The target was a cation transport ATPase from Halobacteroides halobius, of which the sequence used may represent a single domain.

Target sequence: MINSCLGGVKLETANFKVKGITSPQAKSSIESALNKLEGVSQAKFNLKQERQGQVNVKFDKQKTKLKDLKTEVRATGYEVS

The binder was an antibody Fv, with starting sequences: VH: EVKLVESGGGLVAPGGSLKLSCAASGFTVIFQELSWVRQTPEKRLEWVAYIKGNGDETYYPDTVKGRFTISRDNAKNTLYLQMSSLKSEDTAIYYCIRTRLGNHYWGQGTTLTVSS VL: DVLMTQTPLSLPVSLGDQASISCRSSQTIDIDDDDSDLEWYLQKPGQSPKLLIYRVSNRYSGVPDRFSGSGSGTDFTLKISRVEAEDLGVYYCFQSSKDQGTFGGGTKLEIK

The predicted pose of the binder on its target:
Amino acid sequence: MINSCLGGVKLETANFKVKGITSPQAKSSIESALNKLEGVSQAKFNLKQERQGQVNVKFDKQKTKLKDLKTEVRATGYEVS
Amino acid sequence: EVKLVESGGGLVAPGGSLKLSCAASGFTVIFQELSWVRQTPEKRLEWVAYIKGNGDETYYPDTVKGRFTISRDNAKNTLYLQMSSLKSEDTAIYYCIRTRLGNHYWGQGTTLTVSS
Amino acid sequence: DVLMTQTPLSLPVSLGDQASISCRSSQTIDIDDDDSDLEWYLQKPGQSPKLLIYRVSNRYSGVPDRFSGSGSGTDFTLKISRVEAEDLGVYYCFQSSKDQGTFGGGTKLEIK
Repeated sequence: MINSCLGGVKLETANFKVKGITSPQAKSSIESALNKLEGVSQAKFNLKQERQGQVNVKFDKQKTKLKDLKTEVRATGYEVS
Repeated sequence: EVKLVESGGGLVAPGGSLKLSCAASGFTVIFQELSWVRQTPEKRLEWVAYIKGNGDETYYPDTVKGRFTISRDNAKNTLYLQMSSLKSEDTAIYYCIRTRLGNHYWGQGTTLTVSS
Repeated sequence: DVLMTQTPLSLPVSLGDQASISCRSSQTIDIDDDDSDLEWYLQKPGQSPKLLIYRVSNRYSGVPDRFSGSGSGTDFTLKISRVEAEDLGVYYCFQSSKDQGTFGGGTKLEIK
């Protein structure tokens, strides 16, 4: 993970894979769910191949942790290991 | 609207068995982080089962390990707690919980009484 | 297993008072560890518990800013800056680590 600072806040980056993509709204659903979490400053989803994609998230580790990010993506209906 | 509705509680003799159900609506149980927590008559809260969102791994405290089993049925959108070798100490209200910061939700509970 | 000791057991207050509730763990809770957390819950009369605070100090969605959490290591505190009638009930701390978890014994916030 690479740390970065934004307005005195120490940001971290997480990257993780998402499987089971079956909806064209997956990008908007995943990004919206993550951006609602406290401490998430940027969330991007990129479809990569055959029903799989990658999430990249910049976040404040004081407010949210990797486990929480993954749980929120699973809540949109997709598999995350 | 998210709902979790527990059922299956009742009166059971010591050593008996009972299966609790938690019917979910407003979301699908597949991949979800789900738990059972109980509240004793003394108002203590105790976590008793957890099913992880990746690969359906399950976890239990030592007080119930080997006696309780959490599981989910994706087709019925239902979480279960199978309980066996019940003791008077298992008397409690049992809550089904969706453990998630975006939508953290406790059901209303179902009551188990273990009494001779 | 991690033991969570919560004090006081009962906390009588007048509306508008500040309230402070303490939770002490038998082992260090490292919130930088992805597998560890410290949370606070409120159970109002006749209701199931609801999440107030996660990761020691973060308010859950919809929780008023009069609630604040703090602490590190083994000592954690929940403060309510101005108690309102809707804040009455039983407060519980909860630690989680490595997919296990333990609640404190509870603190009943009640009117004098």

The site covered a helix running through Lys67, Asp68, Thr71, Glu72, Arg74 and Ala75, the loops on either side, and a neighboring patch from Ala33 to Glu38. All structures and binding outcomes here came from computational prediction, and none was measured experimentally.

Binder residues carry the prefix H: (heavy chain) or L: (light chain), and target residues have none. Numbering is sequential along each chain and follows no antibody scheme. Each mutant was built on and compared with the template, the best design up to that point.

## Mutant 1: CDR-H3

H:L101F was predicted to be strongly deleterious. H:Leu101 had packed against Asp68, but with phenylalanine the complex could not be modelled confidently. The rigid, larger ring may have fitted poorly against the helix. The starting design remained the template.

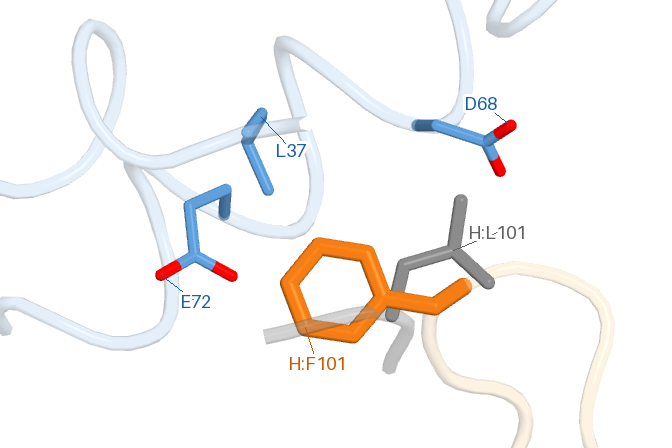
H:L101F near Leu37, Asp68 and Glu72, with the old side chain gray, the new one orange and target residues blue. Only one of the repeated predictions is pictured each time, with dashes for its possible hydrogen bonds; some don't hold up in repeat predictions, and the text doesn't count them.

## Mutant 2: CDR-H3

The prediction for H:G102N was beneficial. Glycine had offered Glu72 only a backbone hydrogen bond, whereas asparagine packed against it and hydrogen-bonded through its side chain. A small, neutral amide probably suited this spot because it could donate to the carboxylate while adding little bulk. H:Glu33 also gained a hydrogen bond to Thr71. This mutant became the template.

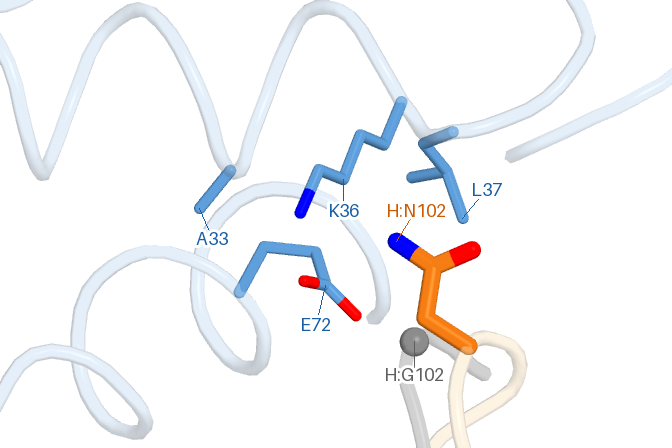
H:G102N with Ala33, Lys36, Leu37 and Glu72.

## Mutant 3: CDR-L2

L:N58V was predicted to be beneficial. Asparagine had hydrogen-bonded to the Gln62 backbone and packed against Lys63. Valine gave up that bond but lay against both Lys63 and Glu38, whose side chains have nonpolar stems despite their charged tips. Elsewhere, H:Asn102 added hydrogen bonds to the Ala33 backbone and, through its own backbone, to Glu72, so the benefit may have been partly indirect. The mutation was carried forward.

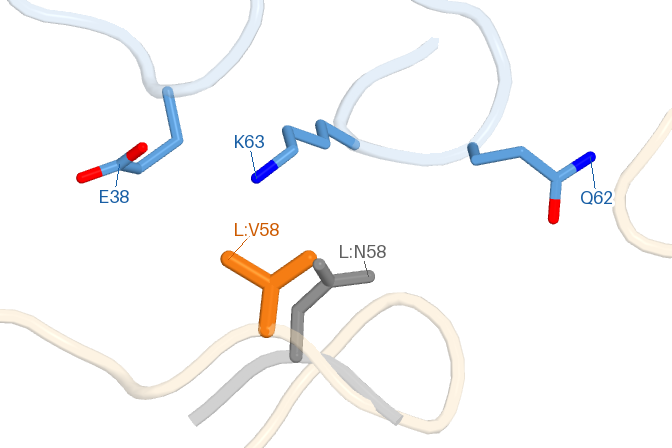
L:N58V with Glu38, Gln62 and Lys63.

## Mutant 4: CDR-H1 and CDR-L1

Together, H:I30R/H:F31L/L:L38F were predicted to be beneficial. H:Ile30 had made no lasting contact, but arginine formed a salt bridge with Glu79 and a hydrogen bond to the Gly77 backbone. H:Leu31 covered Arg74, Gly77, Tyr78 and Glu79, as phenylalanine had. Neither residue at L:38 steadily touched the target. The new charge pair was a plausible explanation, although no mutation was tested separately. All three entered the template.

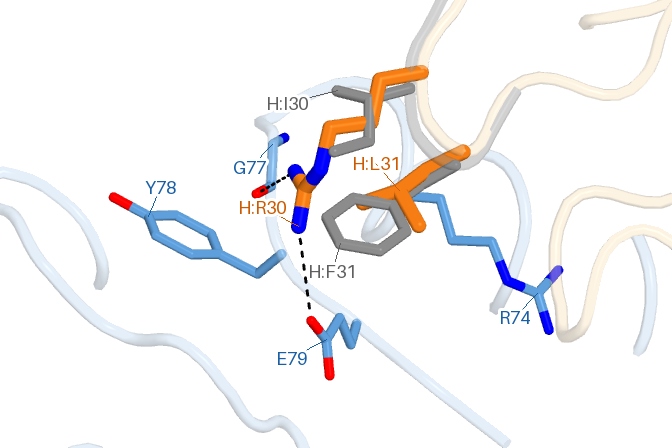
H:I30R/H:F31L with Arg74, Gly77, Tyr78 and Glu79.

## Mutant 5: CDR-H1

H:Q32G was predicted to be highly deleterious and was discarded. Glutamine had hydrogen-bonded to the Arg74 backbone; glycine made no stable contact. H:Leu31 also lost its packing on Gly77, and L:Asp32 its bond to Gln62. New bonds from H:Asn54 to Arg74 and from L:Asp34 to the Lys67 backbone did not compensate. The glutamine probably helped hold the loop against the end of the helix.

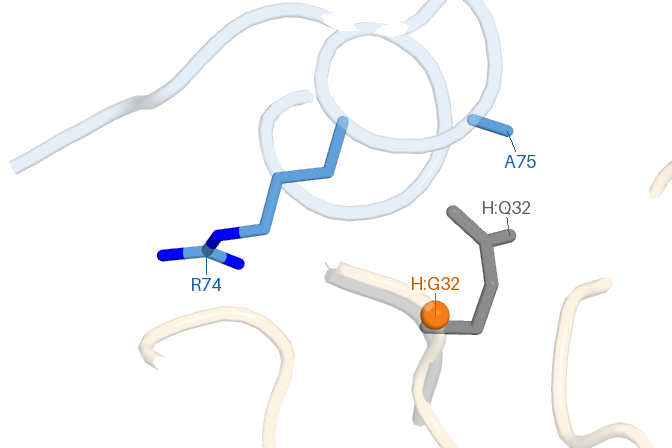
H:Q32G with Arg74 and Ala75.

## Mutant 6: CDR-H1 and CDR-H3

A strongly deleterious outcome was predicted for H:Q32N/H:E33D/H:N102R, and the template was kept. No reliable binding arrangement emerged. Shortening H:Gln32 may have put the Arg74 backbone out of reach, and shortening H:Glu33 may have disrupted its bond to Thr71 and salt bridge with Arg74. Arginine, meanwhile, replaced an asparagine fitted among Ala33, Lys36, Leu37 and Glu72. This mutant alone could not apportion the loss.

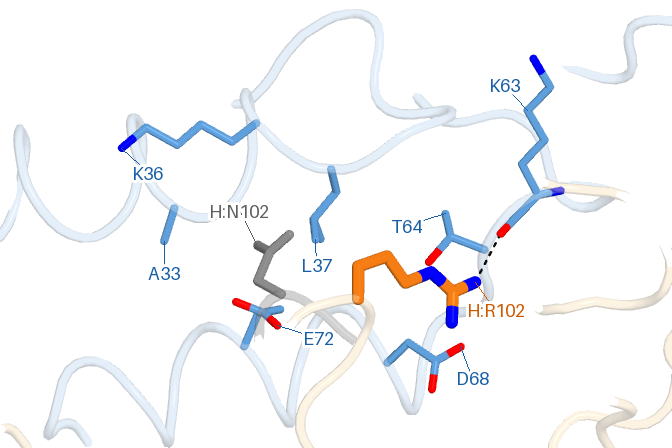
H:N102R with surrounding target residues, including Ala33, Lys36, Leu37 and Glu72.

## Mutant 7: CDR-H2 and CDR-L2

H:G53N/L:R55E/L:V58Y was likewise predicted to be strongly deleterious and was dropped. In the template, H:Gly53 grazed Arg74, L:Val58 packed against Glu38 and Lys63, and L:Arg55 bonded to the Lys61 backbone while lying along Lys63, Thr64 and Lys65. Glutamate might seem suited to these lysines, but it cannot donate that hydrogen bond, and the other two mutations added bulk. With no dependable model of the complex, the cause remained uncertain.

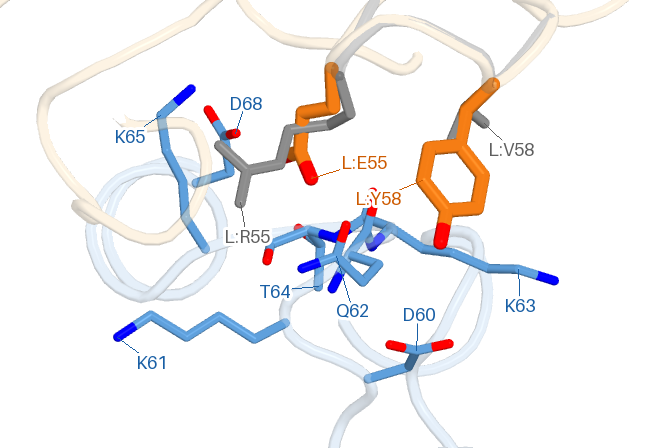
L:R55E/L:V58Y laid onto the template's pose, with target residues including Lys61, Gln62, Lys63, Thr64 and Lys65.

## Mutant 8: CDR-L1

L:I31L/L:D32E/L:D34E was predicted to be neutral. Leucine packed against Gln62, which isoleucine had only brushed. L:Glu32 kept the backbone bond to Lys61 and the bond to Gln62, but came near the like charge of Glu12. Position L:34 remained marginal. The longer acids found no new salt bridges, and the template stood.

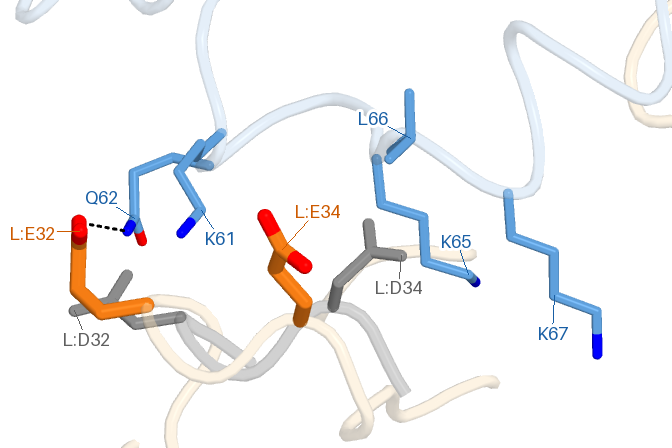
L:I31L is omitted from this view of L:D32E/L:D34E with Lys61, Gln62, Lys65, Leu66 and Lys67.

## Mutant 9: CDR-L1

The predicted effect of L:I31M was also neutral. Isoleucine had lightly touched Lys61 and Gln62, and methionine grazed only Lys61. L:Asp32 lost its bond to Gln62 at no apparent cost, suggesting that this bond contributed little. The mutation was not retained.

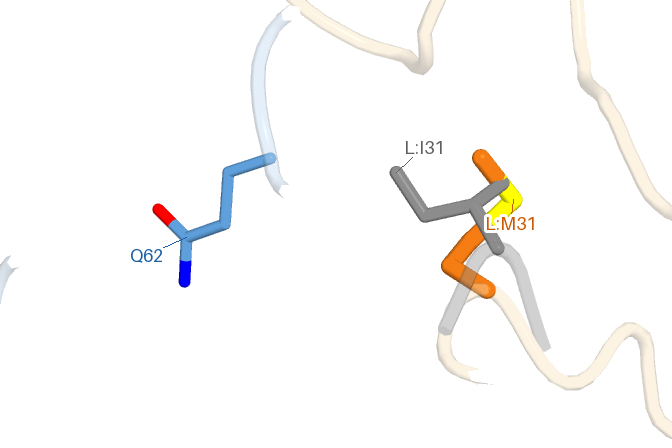
L:I31M beside Gln62.

## Mutant 10: CDR-H3

On its own, H:N102R was predicted to be severely deleterious. The hydrogen bonds to Glu72 and the Ala33 backbone disappeared. Arginine still packed against Leu37, but its charge lay near Lys36 and formed no salt bridge with Glu72. H:Arg30 also lost its bond to Gly77. Excess length and repulsion were the likely causes, and this mutation could have sufficed to explain mutant 6. Asparagine stayed.

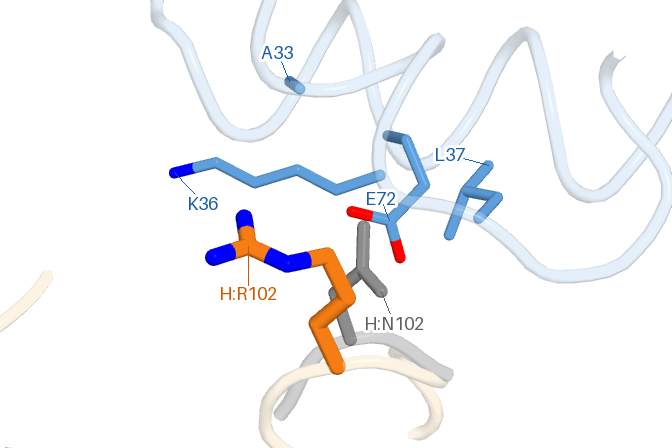
H:N102R with Ala33, Lys36, Leu37 and Glu72.

## Mutant 11: CDR-L1

L:D32N was predicted to be neutral, leaving the template unchanged. Asparagine preserved the bond to Gln62 and packed against Lys61 in place of the backbone hydrogen bond. A negative charge therefore seemed unnecessary here, despite the nearby lysine.

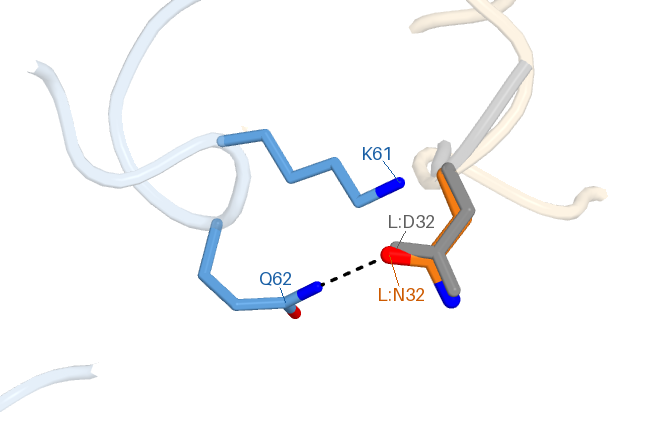
L:D32N with Lys61 and Gln62.

## Mutant 12: CDR-L1

Removing a side chain with L:D34G had a neutral predicted effect. Aspartate had only skimmed Lys61, Lys65 and Leu66 in the template. Glycine skimmed Lys65, while L:Asp32 gained packing against Lys61. There was apparently little to lose at this position, and the mutation was not adopted.

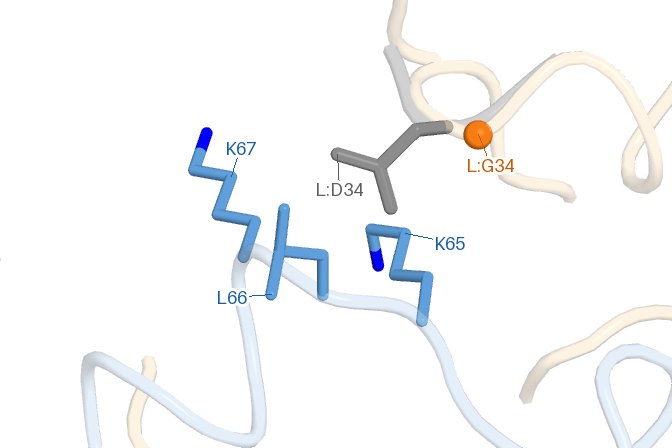
L:D34G with Lys65, Leu66 and Lys67.

## Mutant 13: CDR-L1

L:I31L alone was predicted to be neutral and was set aside. As in mutant 8, a glancing contact with Gln62 became firmer packing. Isoleucine, methionine and leucine thus appeared interchangeable at this edge of the interface.

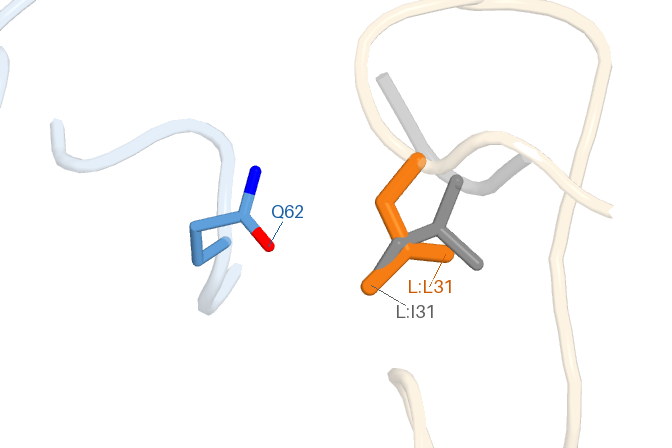
L:I31L beside Gln62.

## Mutant 14: CDR-H1, CDR-H3 and CDR-L2

H:E33P/H:R100P/L:R55I was predicted to be deleterious and was rejected. Both prolines packed against Thr71, but the salt bridges from H:Glu33 to Arg74 and from H:Arg100 to Glu72 were gone. L:Ile55 kept the packing along Lys63 to Lys65 and removed a like charge near Lys65, but lost the bond to Lys61.

Hydrogen bonds from H:Gln32 to Arg74, H:Tyr50 to Lys67 and L:Asp32 to Lys61 also vanished, while H:Leu101 and L:Ile31 gained backbone bonds to Glu72 and Lys65, respectively. The lost polar pairings probably outweighed the gains, though no single mutation could be blamed.

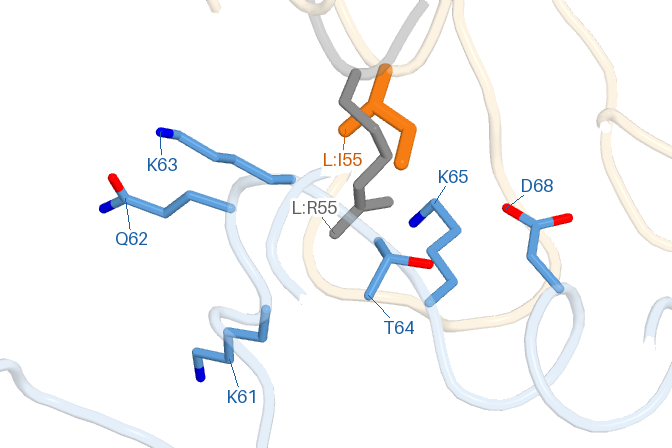
L:R55I with Lys61, Gln62, Lys63, Thr64, Lys65 and Asp68.

## Mutant 15: CDR-H1

The charge reversal H:E33R was predicted to be strongly deleterious. Arginine still bonded to Thr71, but paired with Asp68 where glutamate had paired with Arg74. L:Asp35 gained a salt bridge with Lys67, while contacts from H:Leu31 to Gly77, H:Tyr50 to Lys67 and H:Asn102 to Lys36 were lost. Changing partners apparently unsettled the surrounding loops, so the new salt bridges did not substitute for the old one. Glutamate was retained.

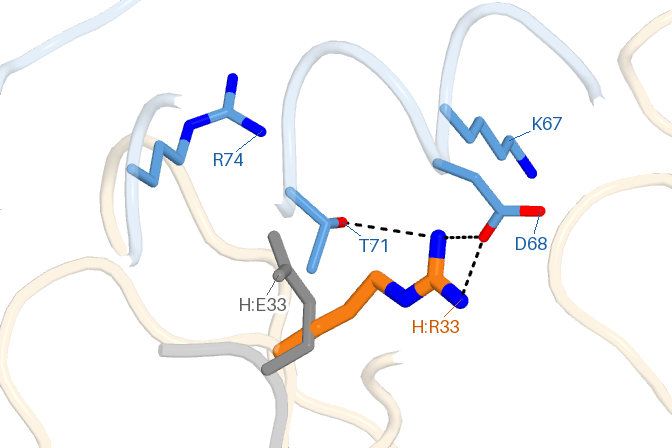
H:E33R with Lys67, Asp68, Thr71 and Arg74.

## The final design

Mutant 4 was the best design overall. It carried H:I30R/H:F31L/H:G102N/L:L38F/L:N58V, had a confidently modelled interface, and was predicted to bind far better than the starting Fv.

Final sequences: VH: EVKLVESGGGLVAPGGSLKLSCAASGFTVRLQELSWVRQTPEKRLEWVAYIKGNGDETYYPDTVKGRFTISRDNAKNTLYLQMSSLKSEDTAIYYCIRTRLNNHYWGQGTTLTVSS VL: DVLMTQTPLSLPVSLGDQASISCRSSQTIDIDDDDSDFEWYLQKPGQSPKLLIYRVSVRYSGVPDRFSGSGSGTDFTLKISRVEAEDLGVYYCFQSSKDQGTFGGGTKLEIK

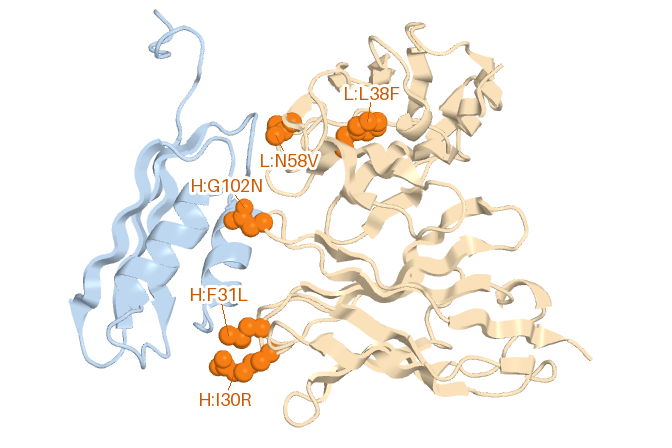
The final complex, with the target pale blue, the binder pale orange and side chains that differ from the start as orange spheres.

The predictions favored a heavy chain that matched the charges and hydrogen-bonding groups of the central helix. The best-supported choices were glutamine at H:32 for the Arg74 backbone, glutamate at H:33 for Arg74 and Thr71, leucine at H:101 against Asp68, and a compact, neutral amide at H:102 between Glu72 and Ala33. Arginines at H:30 and H:100 paired with Glu79 and Glu72, and leucine at H:31 supplied packing, although these positions were changed only in combinations.

On the light chain, the predictions favored valine at L:58 against Glu38 and Lys63. L:Arg55 lay along the adjoining loop, and L:Asp37 and L:Asp99 paired with Lys65 and Lys67, but their individual contributions were untested. Positions L:31, L:32 and L:34 tolerated every substitution tried without improving. The changes to avoid, according to the predictions, were glycine at H:32, phenylalanine at H:101, arginine at H:33 or H:102, and combinations that stripped away the central salt bridges.